The target was a two-component response regulator from Bacteroidota, possibly a single domain of it.

Target sequence: MKKILLVDDEPNIIMALEYTLRKNNYNIFIARDGEEAILLSEKLQPDLIILDIMMPKVDGYEVLEYLRQHETLKYTTQTIIISAKQKETDVQKALSLGAKEYIKKPFSMKKLLNTVTDLLTPNQ

Starting nanobody (VHH), numbered sequentially along the chain: DVQLQASGGGSVQAGGSLRLSCVASQNDISTYLVGWYRQVPGSQRERVALIVREWTRYAGSVEGRFTISRDNAKNSIYLQMNNLKPEDSAVYYCRAISDEDYWGQGTQVTVSS

Here is the predicted structure of the unmutated complex.
């Protein structure tokens, strides 16, 4: 069962994501800020992180930099950004730091689920 | 249960240097998120520097002047503070985080002009 870490401080978004992804047979873990995200990434080694940029303490760009420099997680953990930040420079910054996808808020849960499935389904 | 012992504070003239040390006991903190924070009376503690594994981050006010490092063999973290300014005067606390949040007792840094 693939492990997904959800990182967002908005309770309604977390509830919707958790509900949908658990129904699709993913093992879901929740962090409410970037410090929790880093600590849970160390402990759980998730397959995917769904990550907000705008977070207290440690922001989403800092989490991406941490993952990019991690000796093992940089190879085993993929990242989707979900953010209200709309500028192309924000998108390119996240992609340059290693995010696989950038999904702008507001987003379709169907589009999110398709993106998750594409990233976590083995090629073959 | 982690115990953190901070040391290395003192008085120094502006432009000087100090090195803070924080030694952890009872548990290995090599995989913890660790950092240095500082506080002046009447203010909230502010993050100065953070380290986990090889990843580091600094407050903008200290970037280029302070360096956080760790020695896992000694279960210790350090803060090298160069080109100190009077506004760096504070009590400095080390912090280690895993499932729980642990703080050292603090060490005073005083920078005179």
């Amino acid at each position: 069962m693939k492990k997904i870490l959800l990182v967002d401080d908005e309770p309604n978004i977390i509830m919707a994501l958790e509900y949908t992804l658990r129904k699709n047979n993913y093992n879901i873990f929740i962090a409410r800020d970037g410090e929790e995200a880093i600590l849970l990434s160390e402990k759980l080694q998730p397959d995917l992180i769904i990550l907000d940029i705008m977070m207290p303490k440690v922001d989403g760009y800092e989490v991406l930099e941490y993952l990019r420099q991690h000796e093992t997680l940089k190879y085993t953990t993929q990242t989707i950004i979900i953010s209200a930040k709309q500028k192309e420079t924000d998108v390119q910054k996240a992609l340059s730091l290693g995010a696989k996808e950038y999904i702008k808020k507001p987003f379709s849960m169907k589009k999110l689920l398709n993106t998750v499935t594409d990233l976590l389904t083995p090629n073959q | 249960d982690v115990q953190l012992q901070a040391s290395g504070g003192g008085s120094v003239q502006a432009g000087g240097s100090l090195r803070l040390s924080c030694v952890a006991s009872q548990n290995d903190i090599s995989t913890y998120l660790v950092g240095w924070y500082r506080q002046v009376p009447g203010s909230q503690r502010e993050r100065v520097a953070l380290i986990v594994r090889e990843w580091t981050r600094y407050a903008g006010s200290v970037e280029g002047r302070f360096t956080i490092s760790r020695d896992n063999a000694k279960n210790s973290i350090y803060l090298q503070m160069n080109n100190l300014k009077p506004e760096d005067s504070a009590v400095y606390y080390c912090r280690a985080i895993s499932d729980e949040d642990y703080w050292g007792q603090g060490t005073q840094v005083t920078v005179s002009s």

All structures and outcomes below were computational predictions, and none was confirmed by experiment.

The first design carried S98Y in CDR3, where the serine only grazed target L39. In silico, its affinity was on par with that of the starting nanobody, which remained the current lead. Y98 rested against target K43 and formed a backbone hydrogen bond to it, while binder framework residue R47 lost its salt bridge to target E62. The gain and the loss may have offset each other.

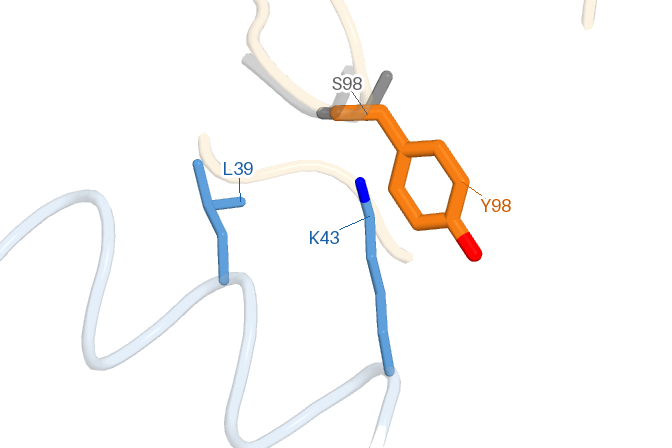
S98Y is shown near target L39 and K43, with the old side chain in gray, the new one in orange and target residues in blue. Throughout, dashed lines are the polar contacts of just the one model drawn; the discussion ignores those that don't recur across predictions.

R57K changed a CDR2 arginine that lay against target E62. The substitution left the nanobody a stronger predicted binder, and this design became the current lead. Binder K57 kept the contact with E62 and added a salt bridge to target E65. Both side chains are positive, so the benefit probably came from geometry, with the compact lysine tip better placed to pair with this helical glutamate.

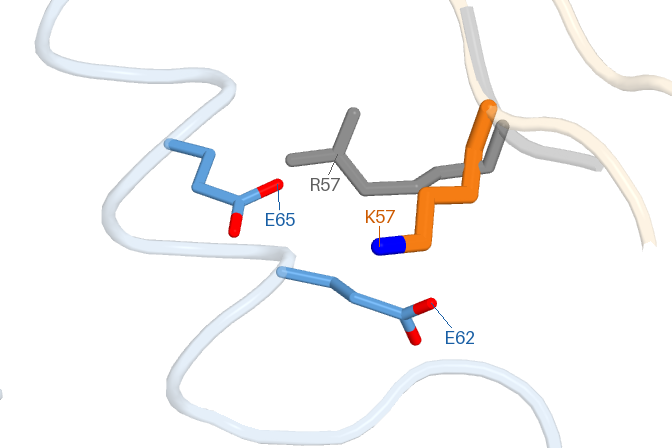
R57K is shown with target E62 and E65.

Y32F removed the hydroxyl from a CDR1 tyrosine that had no persistent contact with the target. With this substitution, binding was expected to be comparable, and the current lead was kept. F32 did not engage the target either, which suggested that the hydroxyl mattered little to the interface.

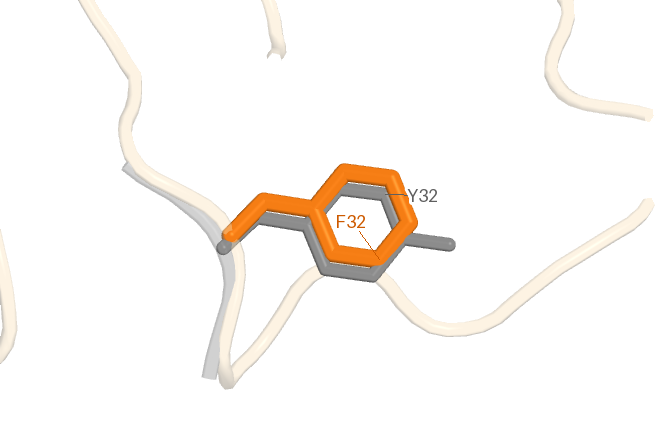
Y32F is shown, with no target residue close enough to be drawn.

E54G and K57H were combined in CDR2. Binder E54 sat near the like-charged target E71, while binder K57 touched target E62 and paired with E65. Under these substitutions, modelled binding was far worse, and the design could not be placed reliably on the target. Histidine, being shorter and mostly neutral, would struggle to keep the salt bridge, and glycine may have loosened the loop. Their effects could not be separated.

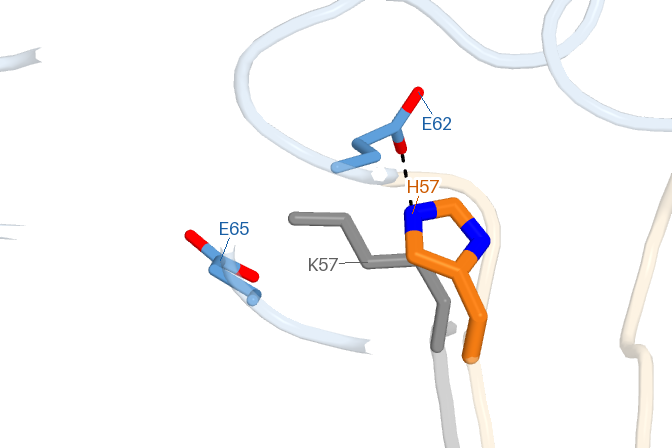
K57H is shown with target E62 and E65.

T31V and L33I altered CDR1, where T31 brushed target E42 and L33 lay against target E35 and L39. The variant's computed affinity matched that of the current lead, which was retained. V31 made no lasting contact. I33 touched target E35, I38 and L39, while binder I97 lost its contact with L39. An aliphatic side chain of the same size apparently served about as well as leucine on this partly hydrophobic helix face.

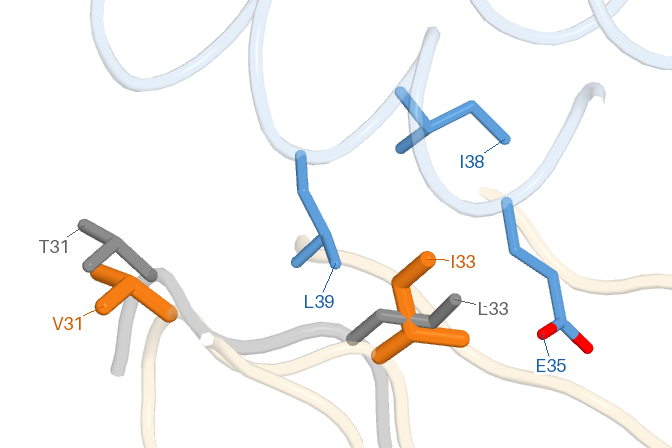
L33I and T31V are shown with target E35, I38 and L39.

V52L enlarged a CDR2 side chain that nestled against target I38 and Y66. It left the nanobody an equally good binder in the prediction and was not carried forward. L52 kept those contacts and reached target E42. However, binder R53 no longer lay against target H70, binder W55 withdrew from target E62, and binder D99 lost its salt bridge to target K43. The extra bulk seemed to be accommodated at the expense of other contacts.

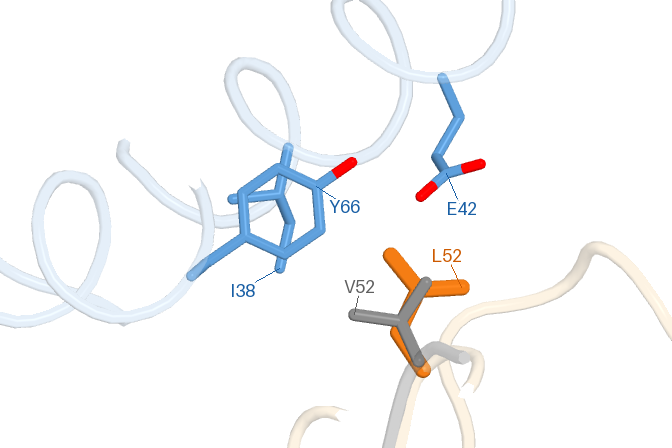
V52L is shown with target I38, E42 and Y66.

The next design paired V52N with W55I. Both original CDR2 residues touched target I38 and Y66, and W55 also extended over E62 and E65. With these substitutions, binding was predicted to be much poorer, and no dependable binding mode emerged. Asparagine brought a polar amide to a hydrophobic patch, and isoleucine could not cover the area of an indole ring. Either change might have undermined the interface.

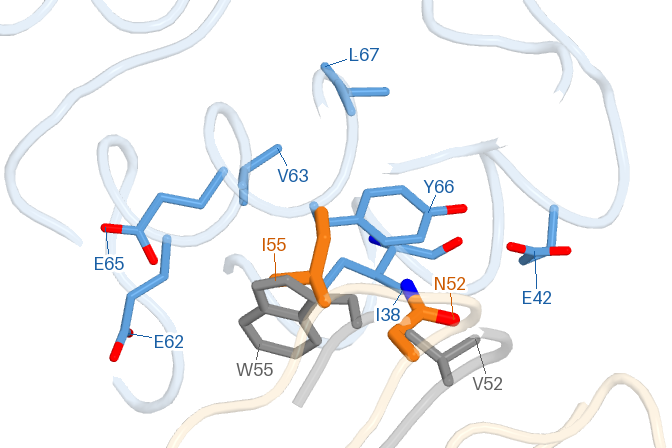
W55I and V52N, overlaid on the earlier design's pose, are shown with target residues including I38, E62, E65 and Y66.

W55Y and S98F placed new aromatic residues in CDR2 and CDR3. Binder W55 spanned target I38, E62, E65 and Y66, whereas S98 made only slight contact with target L39. Under this pair, computed binding was far worse, and the position of the nanobody became uncertain. Because a similar ring had been tolerated in S98Y, suspicion fell on the smaller aromatic surface at position 55, although W55Y was not tested alone.

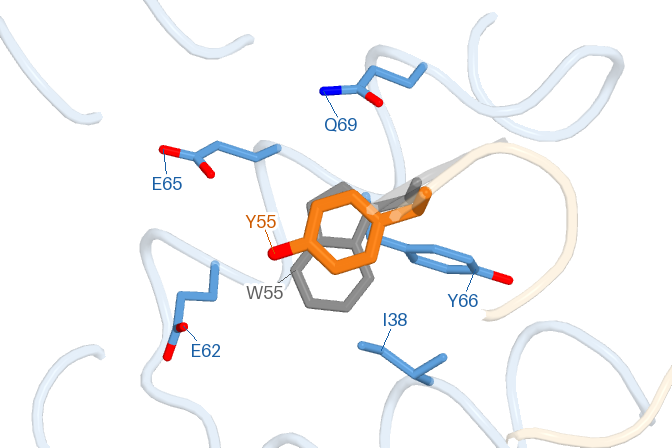
W55Y is shown with target I38, E62, E65, Y66 and Q69.

L50F, V52T and R53K were introduced together in CDR2. L50 skimmed target V58, and V52 touched target I38 and Y66. R53 lay along target E42 and H70, forming a salt bridge with the former and a hydrogen bond with the latter. In silico, affinity declined sharply relative to the current lead, with no reliable complex. Lysine kept the charge but lacked the flat, multiply hydrogen-bonding guanidinium group. Added bulk at position 50 or polarity at 52 could equally have contributed.

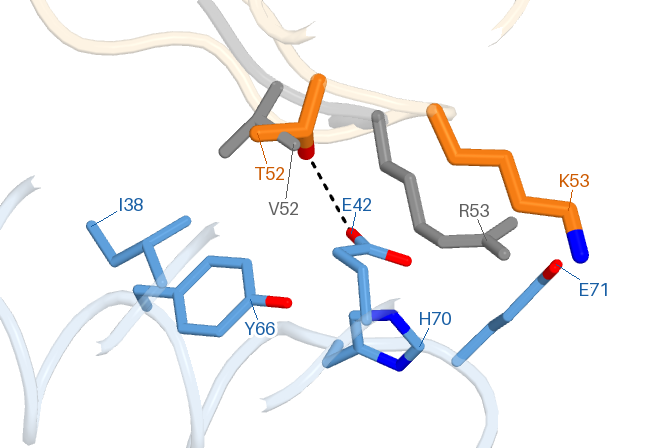
V52T and R53K are shown with target I38, E42, Y66, H70 and E71.

L33F and R53L changed the binder leucine that contacted target E35 and L39 and the arginine that engaged target E42 and H70. They left the nanobody a much weaker predicted binder, without a well-defined orientation. Leucine could supply neither the salt bridge nor the side-chain hydrogen bond of R53, and phenylalanine may have crowded the helix facing position 33.

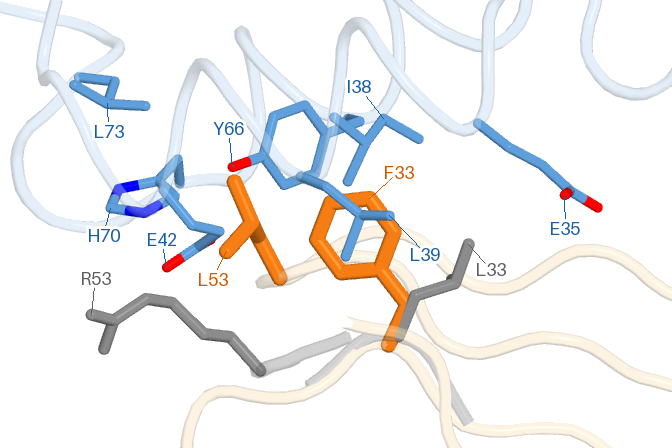
L33F and R53L, overlaid on the earlier design's pose, are shown with target residues including E35, L39, E42 and H70.

L33N and R53G revisited the same binder positions, which faced target E35 and L39 and target E42 and H70, respectively. With these substitutions, binding was expected to be far poorer, and the modelled placement was unreliable. Glycine removed the arginine side chain altogether, while asparagine set a polar group beside L39. The loss plausibly reflected both changes, but neither was isolated.

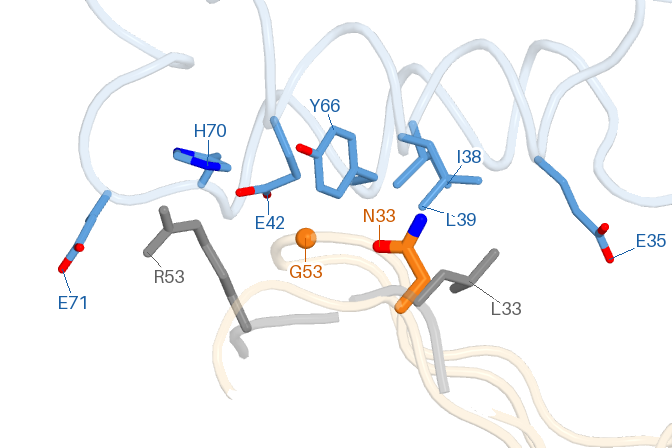
L33N and R53G, overlaid on the earlier design's pose, are shown with target residues including E35, L39, E42 and H70.

L33A shortened the binder side chain lying against target E35 and L39, and K57R restored arginine in place of the lysine paired with target E65. Under these substitutions, predicted binding was much worse, and no trustworthy complex was obtained. This design differed from the starting nanobody only by L33A. Reverting position 57 presumably gave up the earlier gain, but the loss of a defined binding mode pointed to alanine being too small to reach the helix.

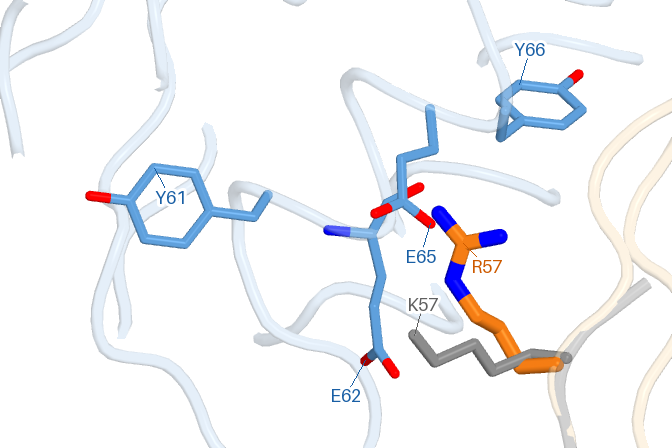
K57R, overlaid on the earlier design's pose, is shown with target Y61, E62, E65 and Y66.

L33K and K57N put a charge at the binder position facing target E35 and L39 and removed one from the position facing target E62 and E65. The variant's computed affinity fell far below that of the current lead, and its placement was unresolved. Lysine at position 33 might in principle have paired with E35, but it gave up the branched hydrophobic surface of leucine. Asparagine at 57 could not form the salt bridge, so either substitution may have been responsible.

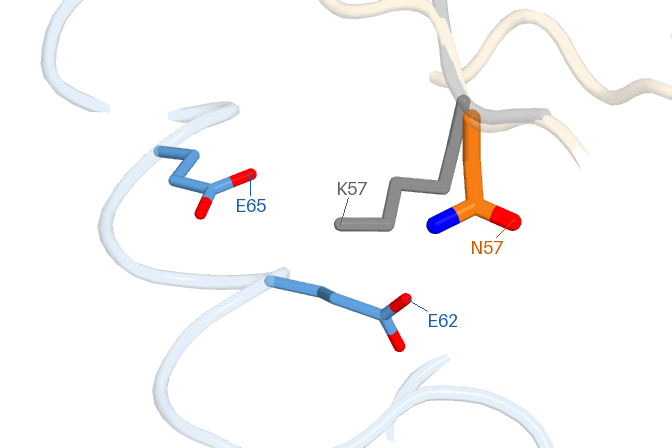
K57N, overlaid on the earlier design's pose, is shown with target E62 and E65.

Y32F was next combined with I97K and S98G in CDR3. Y32 had no stable target contact, I97 rested on target L39, and S98 grazed the same residue. The substitutions left the nanobody a stronger predicted binder, and all three passed into the current lead. F32 still made no steady contact, and G98 remained marginal to L39. K97 retained L39 and also reached target E35, suggesting that its aliphatic stem and positive tip suited this mixed surface. Y32F had been neutral alone, so the gain probably arose in CDR3, although K97 and G98 were not separated.

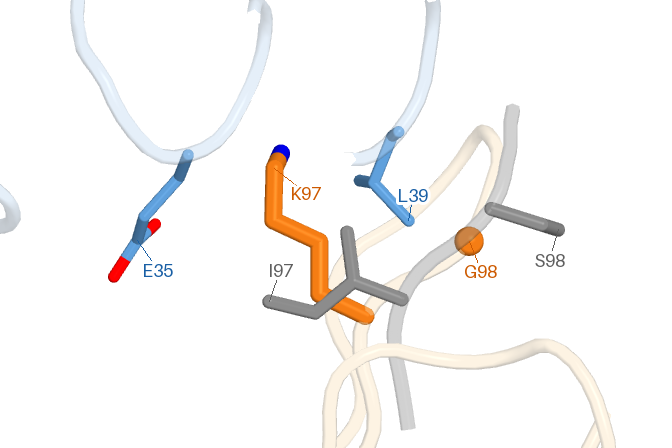
I97K and S98G are shown with target E35 and L39.

L33F, L50A and R53E followed. Binder L33 contacted target E35 and L39, L50 lightly touched target V58, and R53 lay against target H70 while pairing with E42. With these substitutions, binding was predicted to be far poorer, and no credible binding mode was found. Glutamate at position 53 would be expected to repel E42, although the other two changes could also have contributed.

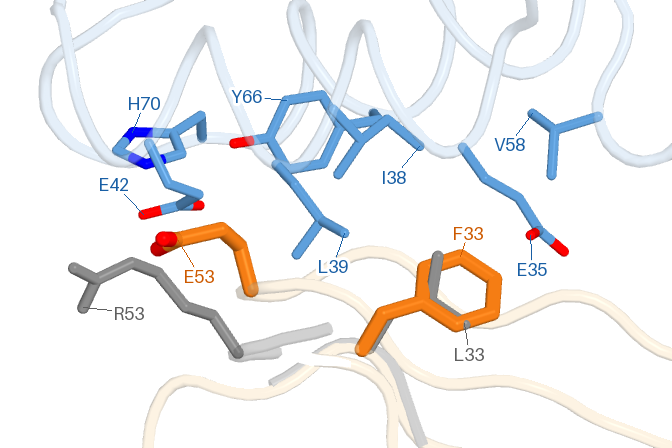
R53E and L33F, overlaid on the earlier design's pose, are shown with target residues including E35, L39, E42 and H70.

R53Y, K57R and K97L replaced three basic residues of the binder. R53 had engaged target E42 and H70, K57 target E62 and E65, and K97 target E35 and L39. Under this combination, modelled binding was much worse, with no reliable placement. Two positive charges were removed opposite an acidic surface. The starting nanobody had accommodated R57 and an aliphatic residue at position 97, making R53Y the likeliest main cause, though it was not isolated.

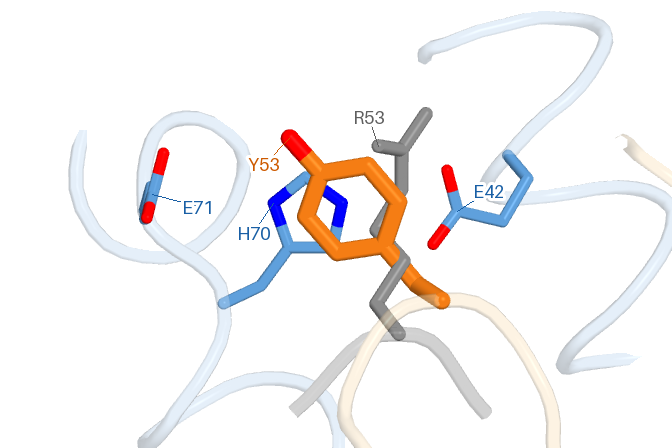
R53Y is shown with target E42, H70 and E71.

V52A trimmed the CDR2 valine touching target I38 and Y66, and E100G removed a CDR3 glutamate with no persistent target contact. In silico, affinity improved over the current lead, and both substitutions were carried forward. A52 kept only Y66, and binder L33 lost target L39. In exchange, binder R53 gained contact with target Y66, W55 hydrogen-bonded to target E65, and K97 formed a salt bridge with target E35. Alanine may have let its neighbors settle closer, while losing E100 may have eased repulsion from the acidic target. Neither could be credited alone.

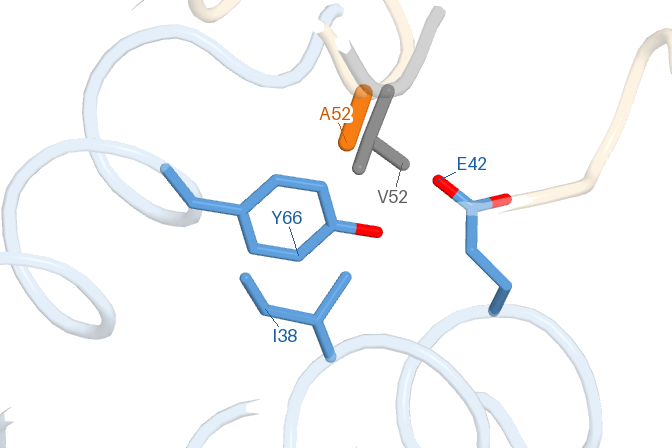
V52A is shown with target I38, E42 and Y66.

L50P replaced the CDR2 leucine that made only glancing contact with target V58. It left the nanobody an equally good binder by prediction, and the current lead was unchanged. P50 had no consistent target contact, while binder E54 came to rest against target Q69. The leucine side chain therefore appeared to contribute little to the interface.

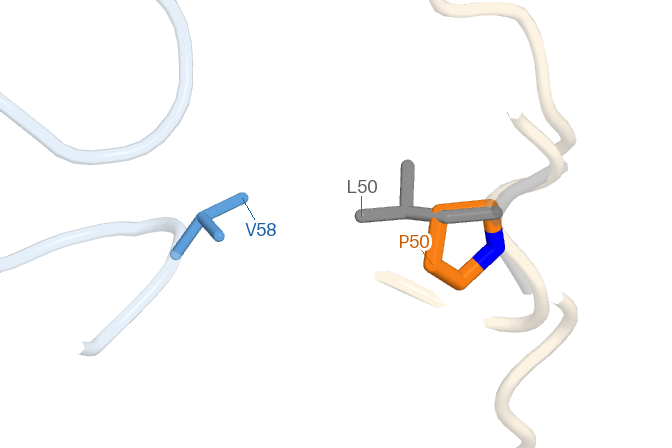
L50P is shown with target V58.

E54Y replaced the CDR2 glutamate lying close to the like-charged target E71. With this substitution, binding was expected to be far poorer, and it was not adopted. Y54 nevertheless lay against target H70 and E71 and hydrogen-bonded to E71. Elsewhere, binder R53 lost its contact with target Y66, and binder R95 came near the like-charged target K57. These shifts hinted at a less favorable seating of the nanobody, but the contacts did not explain the size of the loss.

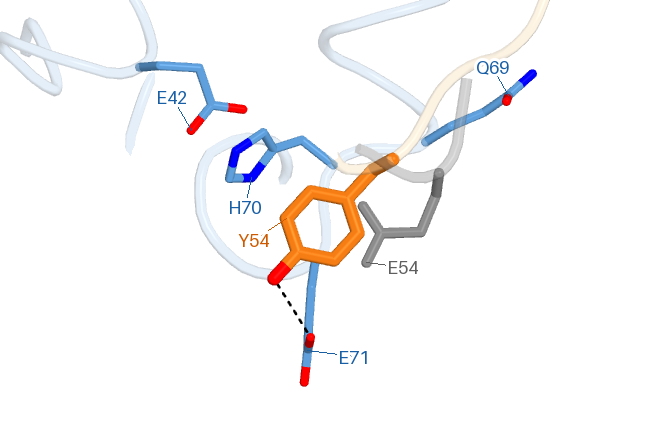
E54Y is shown with target E42, Q69, H70 and E71.

The best design overall was the one obtained on adding V52A and E100G, and it also carried Y32F, R57K, I97K and S98G. It was predicted to bind far better than the starting nanobody, through a confidently modelled interface.

Final sequence: DVQLQASGGGSVQAGGSLRLSCVASQNDISTFLVGWYRQVPGSQRERVALIAREWTKYAGSVEGRFTISRDNAKNSIYLQMNNLKPEDSAVYYCRAKGDGDYWGQGTQVTVSS

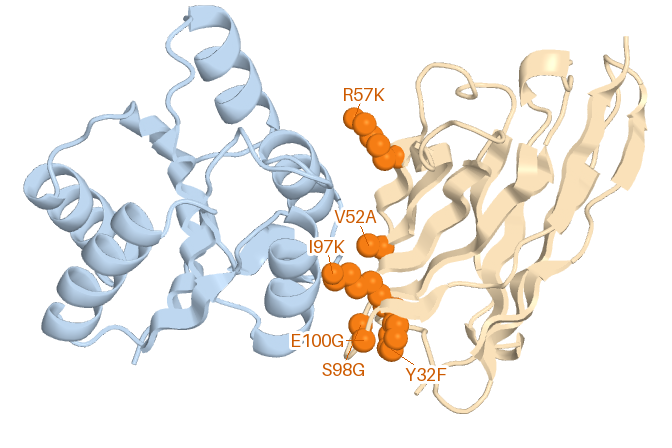
The final complex is shown with the target in pale blue, the binder in pale orange and the side chains that differ from the start as orange spheres.

Taken together, the predictions favored a binder that met the target's helical glutamates with long, basic side chains. Binder R53 paired with target E42, K57 with E65, R95 and K97 with E35, and framework R47 with E62. R47 also hydrogen-bonded to the backbone of target K57, although neither it nor R95 was varied. Lysine was preferred to arginine at binder position 57, whereas every design lacking R53 fared much worse, always in combination with other substitutions.

Between these charges, the modelled interface favored hydrophobic residues of suitable size. Binder W55 covered target I38 and Y66 and hydrogen-bonded to E65, and neither design that replaced it held up. Position 33 accepted leucine or isoleucine. Position 52 accepted alanine, valine or leucine, with alanine present in the best design. Binder positions 31, 32, 50 and 98 tolerated at least some change.

The predictions argued against alanine at binder position 33 and tyrosine at 54, even though the latter removed an apparent charge clash. With less certainty, they also disfavored polar or aromatic residues at 33, polar residues at 52, and loss of positive charge at 53 or 57.